Side-chain preferences of a minibinder against a jacalin-type lectin domain

The target is a jacalin-type lectin domain-containing protein from Brassicaceae: MAMIRMGPIGWESNFAKTTWDEMGHNIISHIIVSFDKSGVRSIQFGYVNNGTLAISKTFGSSAVGYNSRIVRLNHESEFVTGLSLEIYDNFITSLTFHTNQRNHEAVHLTFNTKFPKPKKIELHSGILEQSEFGGFFGTYGLYELISIGFYVRLPLPDVKNIKKERVWHVAA

The starting design is a 76-residue minibinder: MSRRNRLRVRAGEDGVVQVILEVDEDDEVVLRLVSVEPDGTFTFEVYDLRTRRVLYEITVTVPIGTEVEVTFTVSS

Predicted complex (target, then binder):
Amino acid sequence: MAMIRMGPIGWESNFAKTTWDEMGHNIISHIIVSFDKSGVRSIQFGYVNNGTLAISKTFGSSAVGYNSRIVRLNHESEFVTGLSLEIYDNFITSLTFHTNQRNHEAVHLTFNTKFPKPKKIELHSGILEQSEFGGFFGTYGLYELISIGFYVRLPLPDVKNIKKERVWHVAA
Amino acid sequence: MSRRNRLRVRAGEDGVVQVILEVDEDDEVVLRLVSVEPDGTFTFEVYDLRTRRVLYEITVTVPIGTEVEVTFTVSS
């Protein structure tokens, strides 16, 4: 058992959507999120591979003129442990990356309506090491990011019956 | 009462375990992976988003090539 694919979380699109999968990229230097008043439009990752920066494709809308937010991680010590998002009117309207060091609120849109209200979904893992984060994946449509999830990489059980129990911390 | 939510755990023969959470439109769910045992036993916690208190602890054993589904409700 080498990879646990958590999620994705997001909304259900009735239109054509594209899957993206960045499995194995565990050392994140930064995340660029584009958005507008409707919600998250695209996402792009910066990775560190053997000390060298590598940039992912942009997943989502290819249009220009959106607002951008750059989430910077301490790539030597910081790793993603969870995701929180809000969904409103078929957009991701809030997106937060939880790490062992802090919560990164990349997008947080508010709406002045009591009905319908934004829906919150959270996924967490209690991983304790950067090597246990296995990268991101998700789906996007022509105009927006639709869903996002992450992989957890755990050591395979040894046939020697190693008795290590992992206690995953609750993200508060 | 909200409709049922589904947690599906599928252990693929390719070494990837898919954890699929299907959330009812009226529910807000926090899912946390707590532990994975060598025999393929997974423990999850479902949390109340506001209070961060555990509502359910879900334990499933998922042999390679199989899928387990658990349904649950969350108070509205």

The site centres on two target strands, Ala2 to Met6 and Lys119 to Ser125. The binder's second strand pairs with the former through backbone hydrogen bonds, and its third strand with the latter. Hydrophobic target side chains such as Ile4, Met6 and Leu123 lie alongside the charged Lys120 and Glu122. All structures and outcomes here are computed, not measured, with each effect inferred by comparing predicted interfaces.

The first variant, p.Leu31Trp, replaces a third-strand leucine that packs against target Leu123 and forms backbone hydrogen bonds with Glu122 and His124. Predicted affinity falls sharply. No reliable pose emerges, and the indole may be too large to fit between the paired strands.

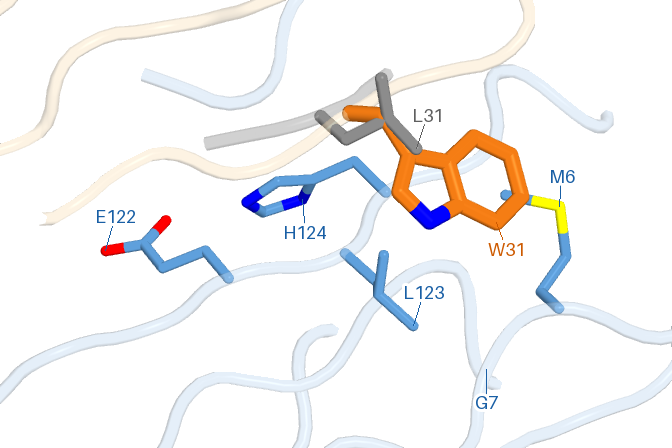
Binder p.Leu31Trp overlaid on the earlier pose near Met6 and Leu123, with the old side chain gray, the new one orange and target residues blue. Only one of the repeated predictions is pictured each time, with dashes for its possible hydrogen bonds; the text counts only contacts that most of the models share.

Next, p.Leu31Lys is combined with p.Leu33Phe. Binder Leu33 rests on target Ile4 and Met6 and bonds to the His124 backbone. The pair is predicted to diminish binding greatly and leaves the pose uncertain. Either a buried charge or added bulk could be responsible.

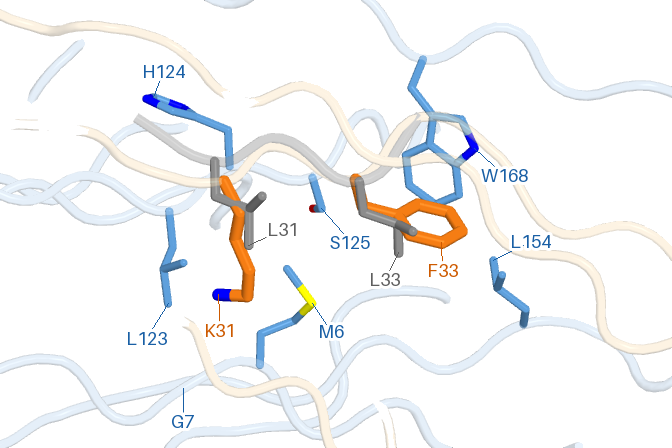
Binder p.Leu31Lys and p.Leu33Phe overlaid on the earlier pose near target Met6, Leu123 and His124.

Made alone, p.Leu33Phe changes only the side chain against target Ile4 and Met6. It underperforms badly in silico, without a dependable pose. Phenylalanine is also hydrophobic, so size or shape is the likelier problem.

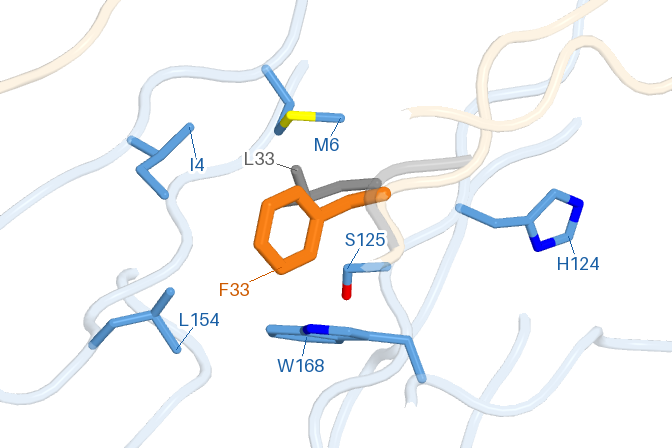
Binder p.Leu33Phe overlaid on the earlier pose near target Ile4, Met6 and Leu154.

With p.Leu31Tyr, a phenol replaces the leucine touching target Leu123. Predicted affinity drops steeply. Tyr31 keeps its backbone bonds but loses the packing on Leu123, which binder Leu21 takes up, while binder Glu28 and Val29 lose hydrogen bonds to Lys120 and Glu122. The ring appears to disturb the neighbouring strand pairing.

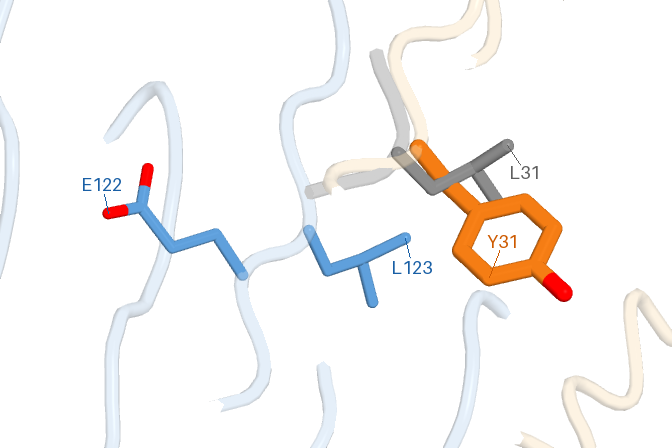
Binder p.Leu31Tyr beside target Glu122 and Leu123.

The substitution p.Leu31Asp comes with p.Arg32Lys, which shortens a side chain lying on target His124 and Val170. This variant is predicted to diminish binding severely, and no trustworthy pose is found. A carboxylate facing Leu123 is a plausible cause, although its effect is not isolated.

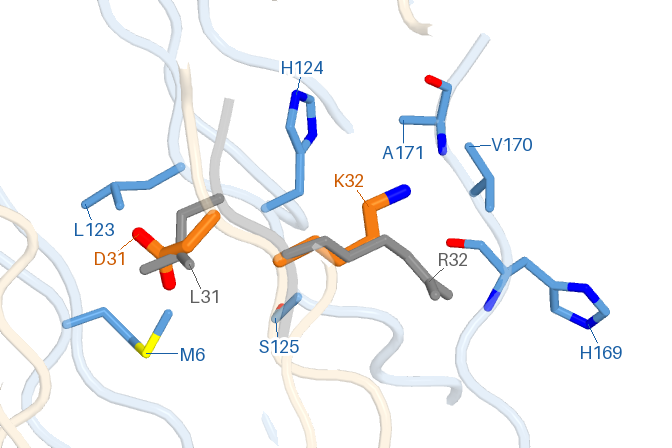
Binder p.Leu31Asp and p.Arg32Lys overlaid on the earlier pose near target Leu123, His124 and Val170.

In p.Val30Asn with p.Val34Leu, the first valine packs on target Glu122 and the second only grazes Trp168. Predicted affinity falls a long way. The pose is unresolved, but both substitutions remove β-branched residues, which may weaken the third strand.

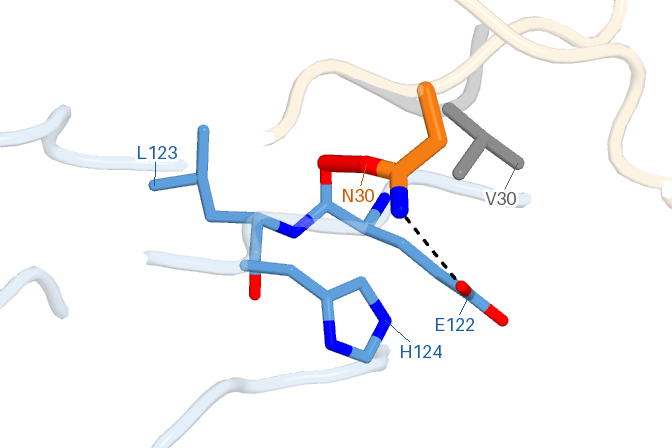
Binder p.Val30Asn beside target Glu122, Leu123 and His124.

Two aromatics enter with p.Glu28Tyr and p.Arg32Trp. Binder Glu28 packs on target Lys120 and bonds to its backbone, while Arg32 covers His124 and Val170. Predicted binding is essentially unchanged, and the starting design remains the working design. In a shifted pose, Tyr28 keeps the packing but loses the hydrogen bond, and Trp32 touches His124, Ser125 and Lys163. This face of the strand seems to have room for rings.

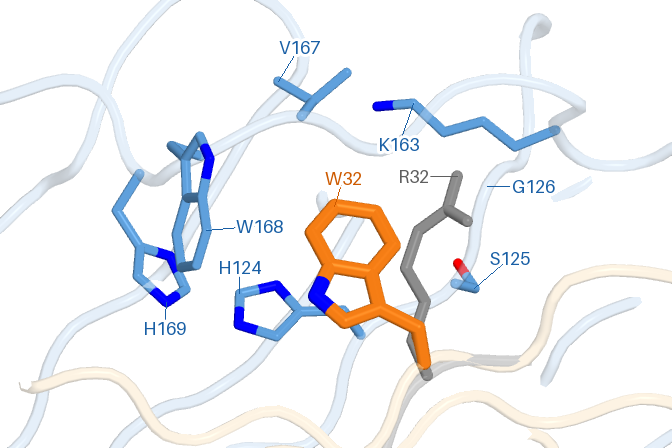
Binder p.Arg32Trp among target His124, Ser125, Lys163 and Trp168.

The pair p.Leu31Arg and p.Glu37Tyr replaces the leucine on target Leu123 and removes an acid near the like-charged Glu165. It heavily underperforms in silico and gives no credible pose. Any relief from repulsion may be outweighed by placing a long, charged side chain at position 31.

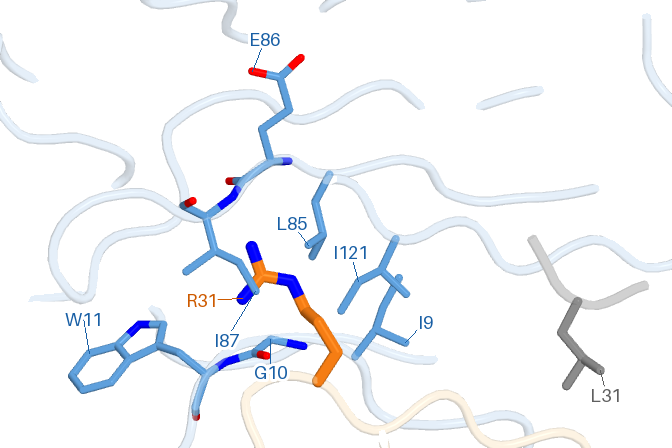
Binder p.Leu31Arg overlaid on the earlier pose near target Ile9, Trp11 and Ile121.

Another variant joins p.Gly15Phe, at a glycine bonded to the backbone of target Met3, with p.Leu31Ser. It is predicted to diminish binding drastically. With the pose undetermined, crowding at position 15 and lost packing on Leu123 both remain possible explanations.

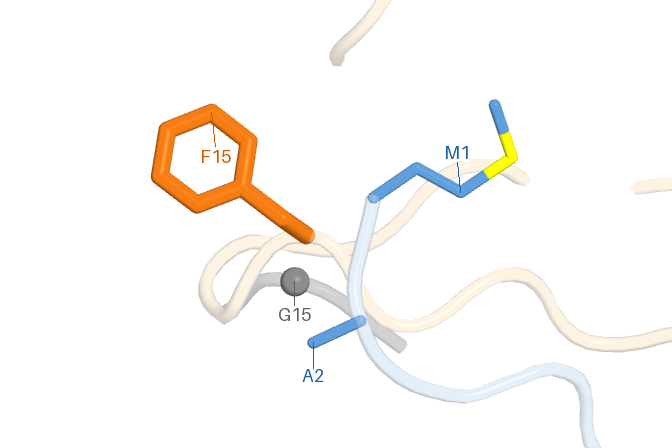
Binder p.Gly15Phe overlaid on the earlier pose near target Met1 and Ala2.

The loop substitution p.Asp26Gly, at a residue with no consistent target contact, accompanies p.Arg32Lys, at the arginine over His124 and Val170. Predicted affinity rises, and this variant becomes the working design. Gly26 brushes target Lys117, Pro118 and Lys119, and Lys32 packs on His124 alone. Binder Asp27 gains backbone pairing with Lys120, Glu28 trades its hydrogen bond for a salt bridge to that lysine, and Val23 reaches Ile121, although Val17 leaves Ile4. Glycine may let the loop settle against the target, but neither substitution can be credited separately.

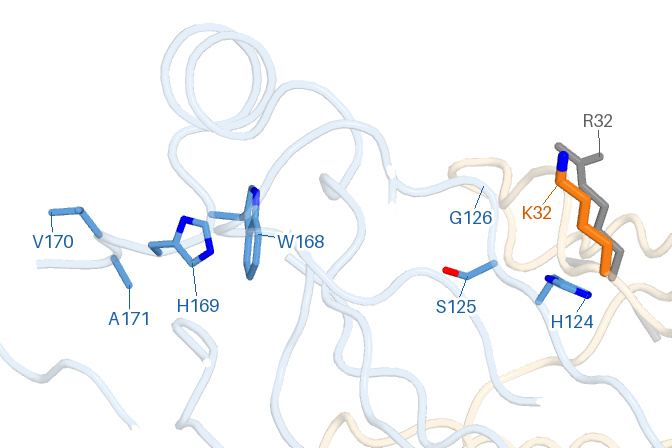
Binder p.Arg32Lys beside target His124, Trp168 and Val170.

On this background, p.Asp24Trp alters a loop residue that skims target Lys119, and p.Leu31Tyr again replaces the partner of Leu123. The variant underperforms by a wide margin in silico. The pose shifts, Trp24 finds no stable contact, and Tyr31 keeps only its backbone bonds. Binder Asp27 and Val29 lose their pairing with Lys120, echoing the disruption seen with tyrosine alone.

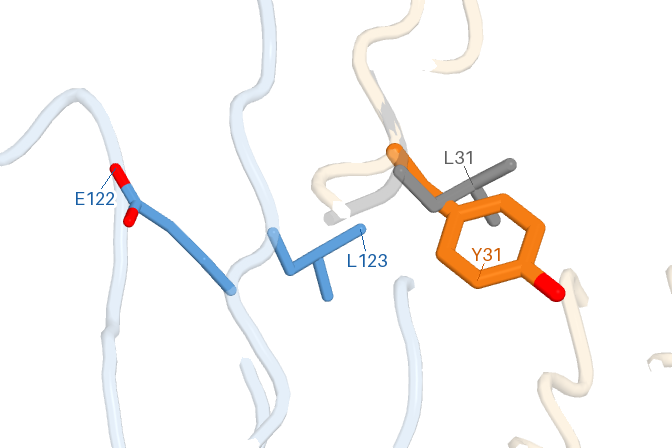
Binder p.Leu31Tyr next to target Glu122 and Leu123.

Smaller residues arrive with p.Leu21Gly, at a second-strand leucine in faint contact with target Ile121, and p.Leu31Val, opposite Leu123. Predicted affinity falls markedly, and no firm pose results. Valine may be too short, or glycine may destabilise the binder's sheet.

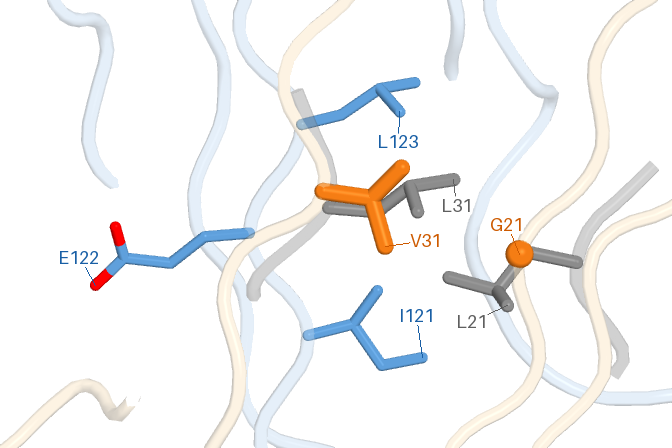
Binder p.Leu21Gly and p.Leu31Val near target Ile121, Glu122 and Leu123.

The single substitution p.Leu31Ala trims the side chain on target Leu123 to a methyl group. It is predicted to diminish binding strongly, with no convincing pose. Since alanine adds neither bulk nor charge, the leucine's own packing probably matters.

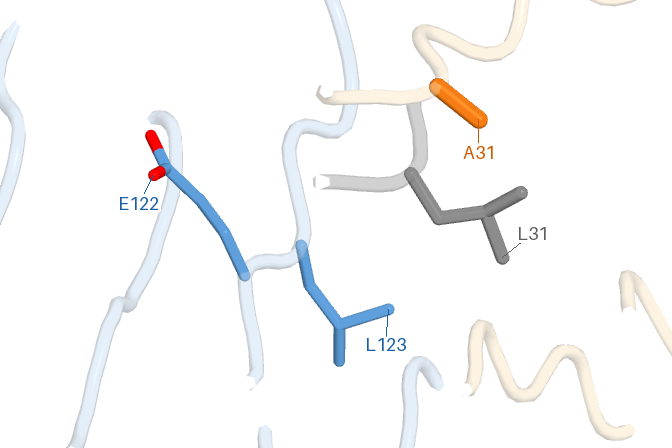
Binder p.Leu31Ala beside target Glu122 and Leu123.

Next come p.Leu21Ala, at the edge of target Ile121, and p.Leu33Gln. In the working design, Leu33 packs on Ile4 and Met6 and pairs with the backbone of His124 and Gly126. Predicted affinity declines steeply and the pose is in doubt. A polar amide likely suits this hydrophobic patch poorly, though the alanine may contribute.

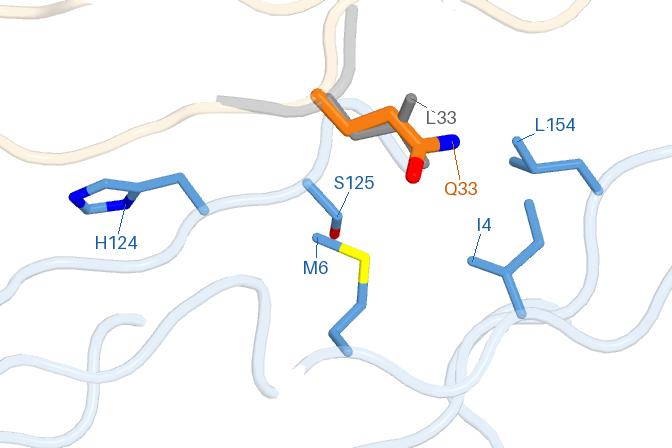
Binder p.Leu33Gln overlaid on the earlier pose near target Ile4, Met6 and His124.

The same p.Leu33Gln is then paired with p.Val23Glu, at a loop valine that bonds to target Lys119 through its backbone and packs on Lys119 and Ile121. This variant greatly underperforms in silico, again lacking a reliable pose. The shared glutamine is a likely cause, but a charge against Ile121 could also be costly.

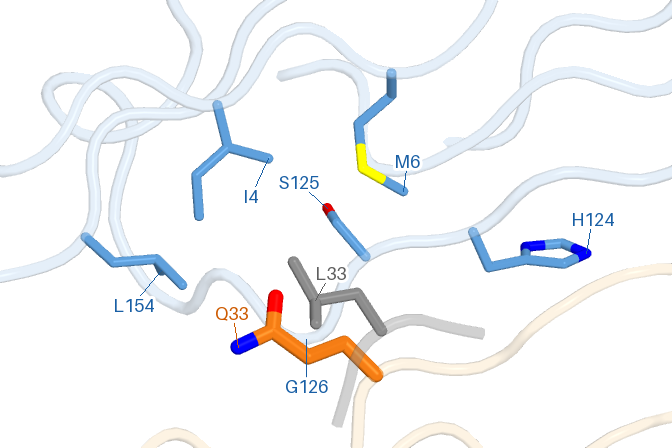
Binder p.Leu33Gln overlaid on the earlier pose near target Ile4, Met6 and Gly126.

Two loops change with p.Asp27Leu and p.Arg50Gln. Binder Asp27 pairs with the backbone of target Lys120, and Arg50 lies near the like-charged Lys117. Predicted affinity holds about level, so the working design stays. Leu27 preserves the backbone bond, Gln50 has no steady contact, and binder Val16 gains packing on Arg5. Position 27 seems to act mainly through its backbone.

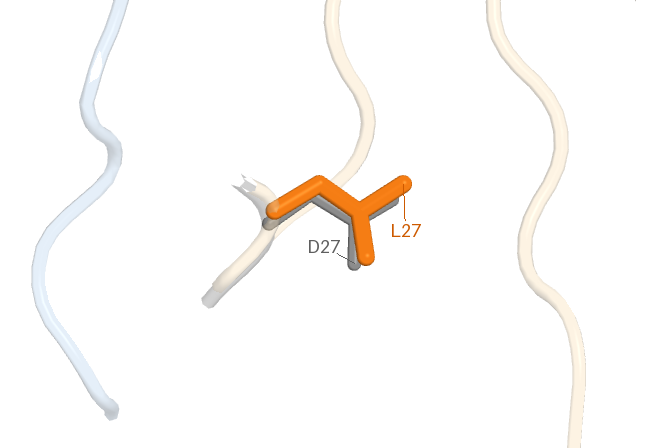
Binder p.Asp27Leu, with no target residue close enough to be drawn.

The substitution p.Leu49Phe enlarges a loop residue lying on target Lys120 and Glu122. It is predicted to boost binding and is carried forward. Phe49 touches the same residues, so the contacts alone do not explain the gain, though a flat ring may cover their aliphatic portions better.

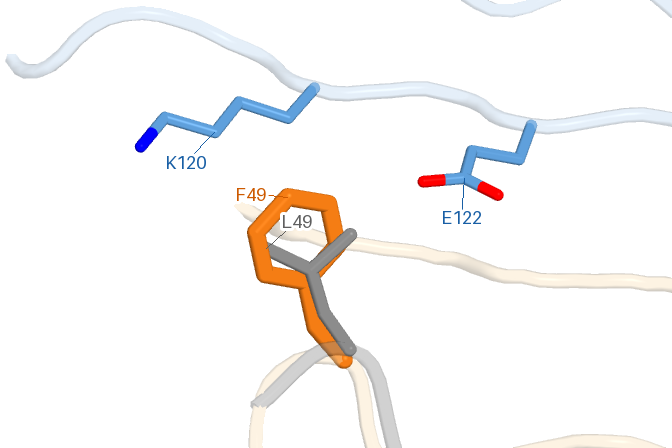
Binder p.Leu49Phe against target Lys120 and Glu122.

The best design overall carries p.Asp26Gly, p.Arg32Lys and p.Leu49Phe, and far outperforms the starting design in silico, with a confidently predicted interface: MSRRNRLRVRAGEDGVVQVILEVDEGDEVVLKLVSVEPDGTFTFEVYDFRTRRVLYEITVTVPIGTEVEVTFTVSS

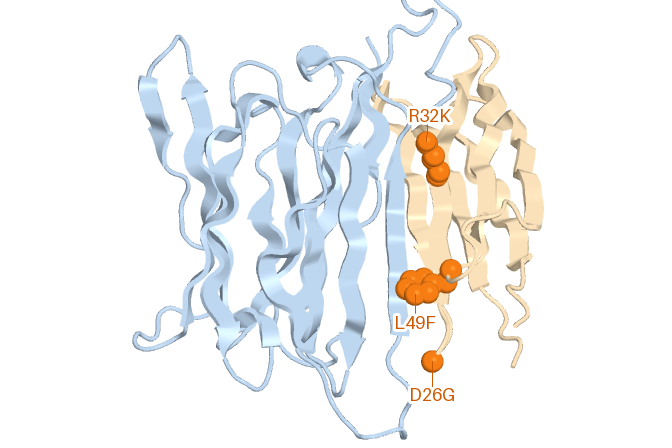
The final complex, with the target pale blue, the binder pale orange and side chains that differ from the start as orange spheres.

For this target, the predictions favor backbone pairing along both strands: binder Val17 and Val19 with target Met3, Arg5 and Gly7, and binder Asp27, Val29, Leu31 and Leu33 with the stretch from Lys120 to Gly126. They favor leucine at position 31, against Leu123, and at position 33, against Ile4 and Met6. Aromatics at either position and alanine at 31 are each enough to lower predicted affinity greatly. Charged or polar residues there also look best avoided, as does replacing Val30 and Val34 together, although these were tested only in pairs.

Around this core, the predictions favor phenylalanine at position 49 over target Lys120 and Glu122, and Gly26 together with Lys32. Binder Glu28 and Arg52 supply salt bridges to those same charged target residues, while positions 27, 28, 32 and 50 appear to tolerate quite different side chains.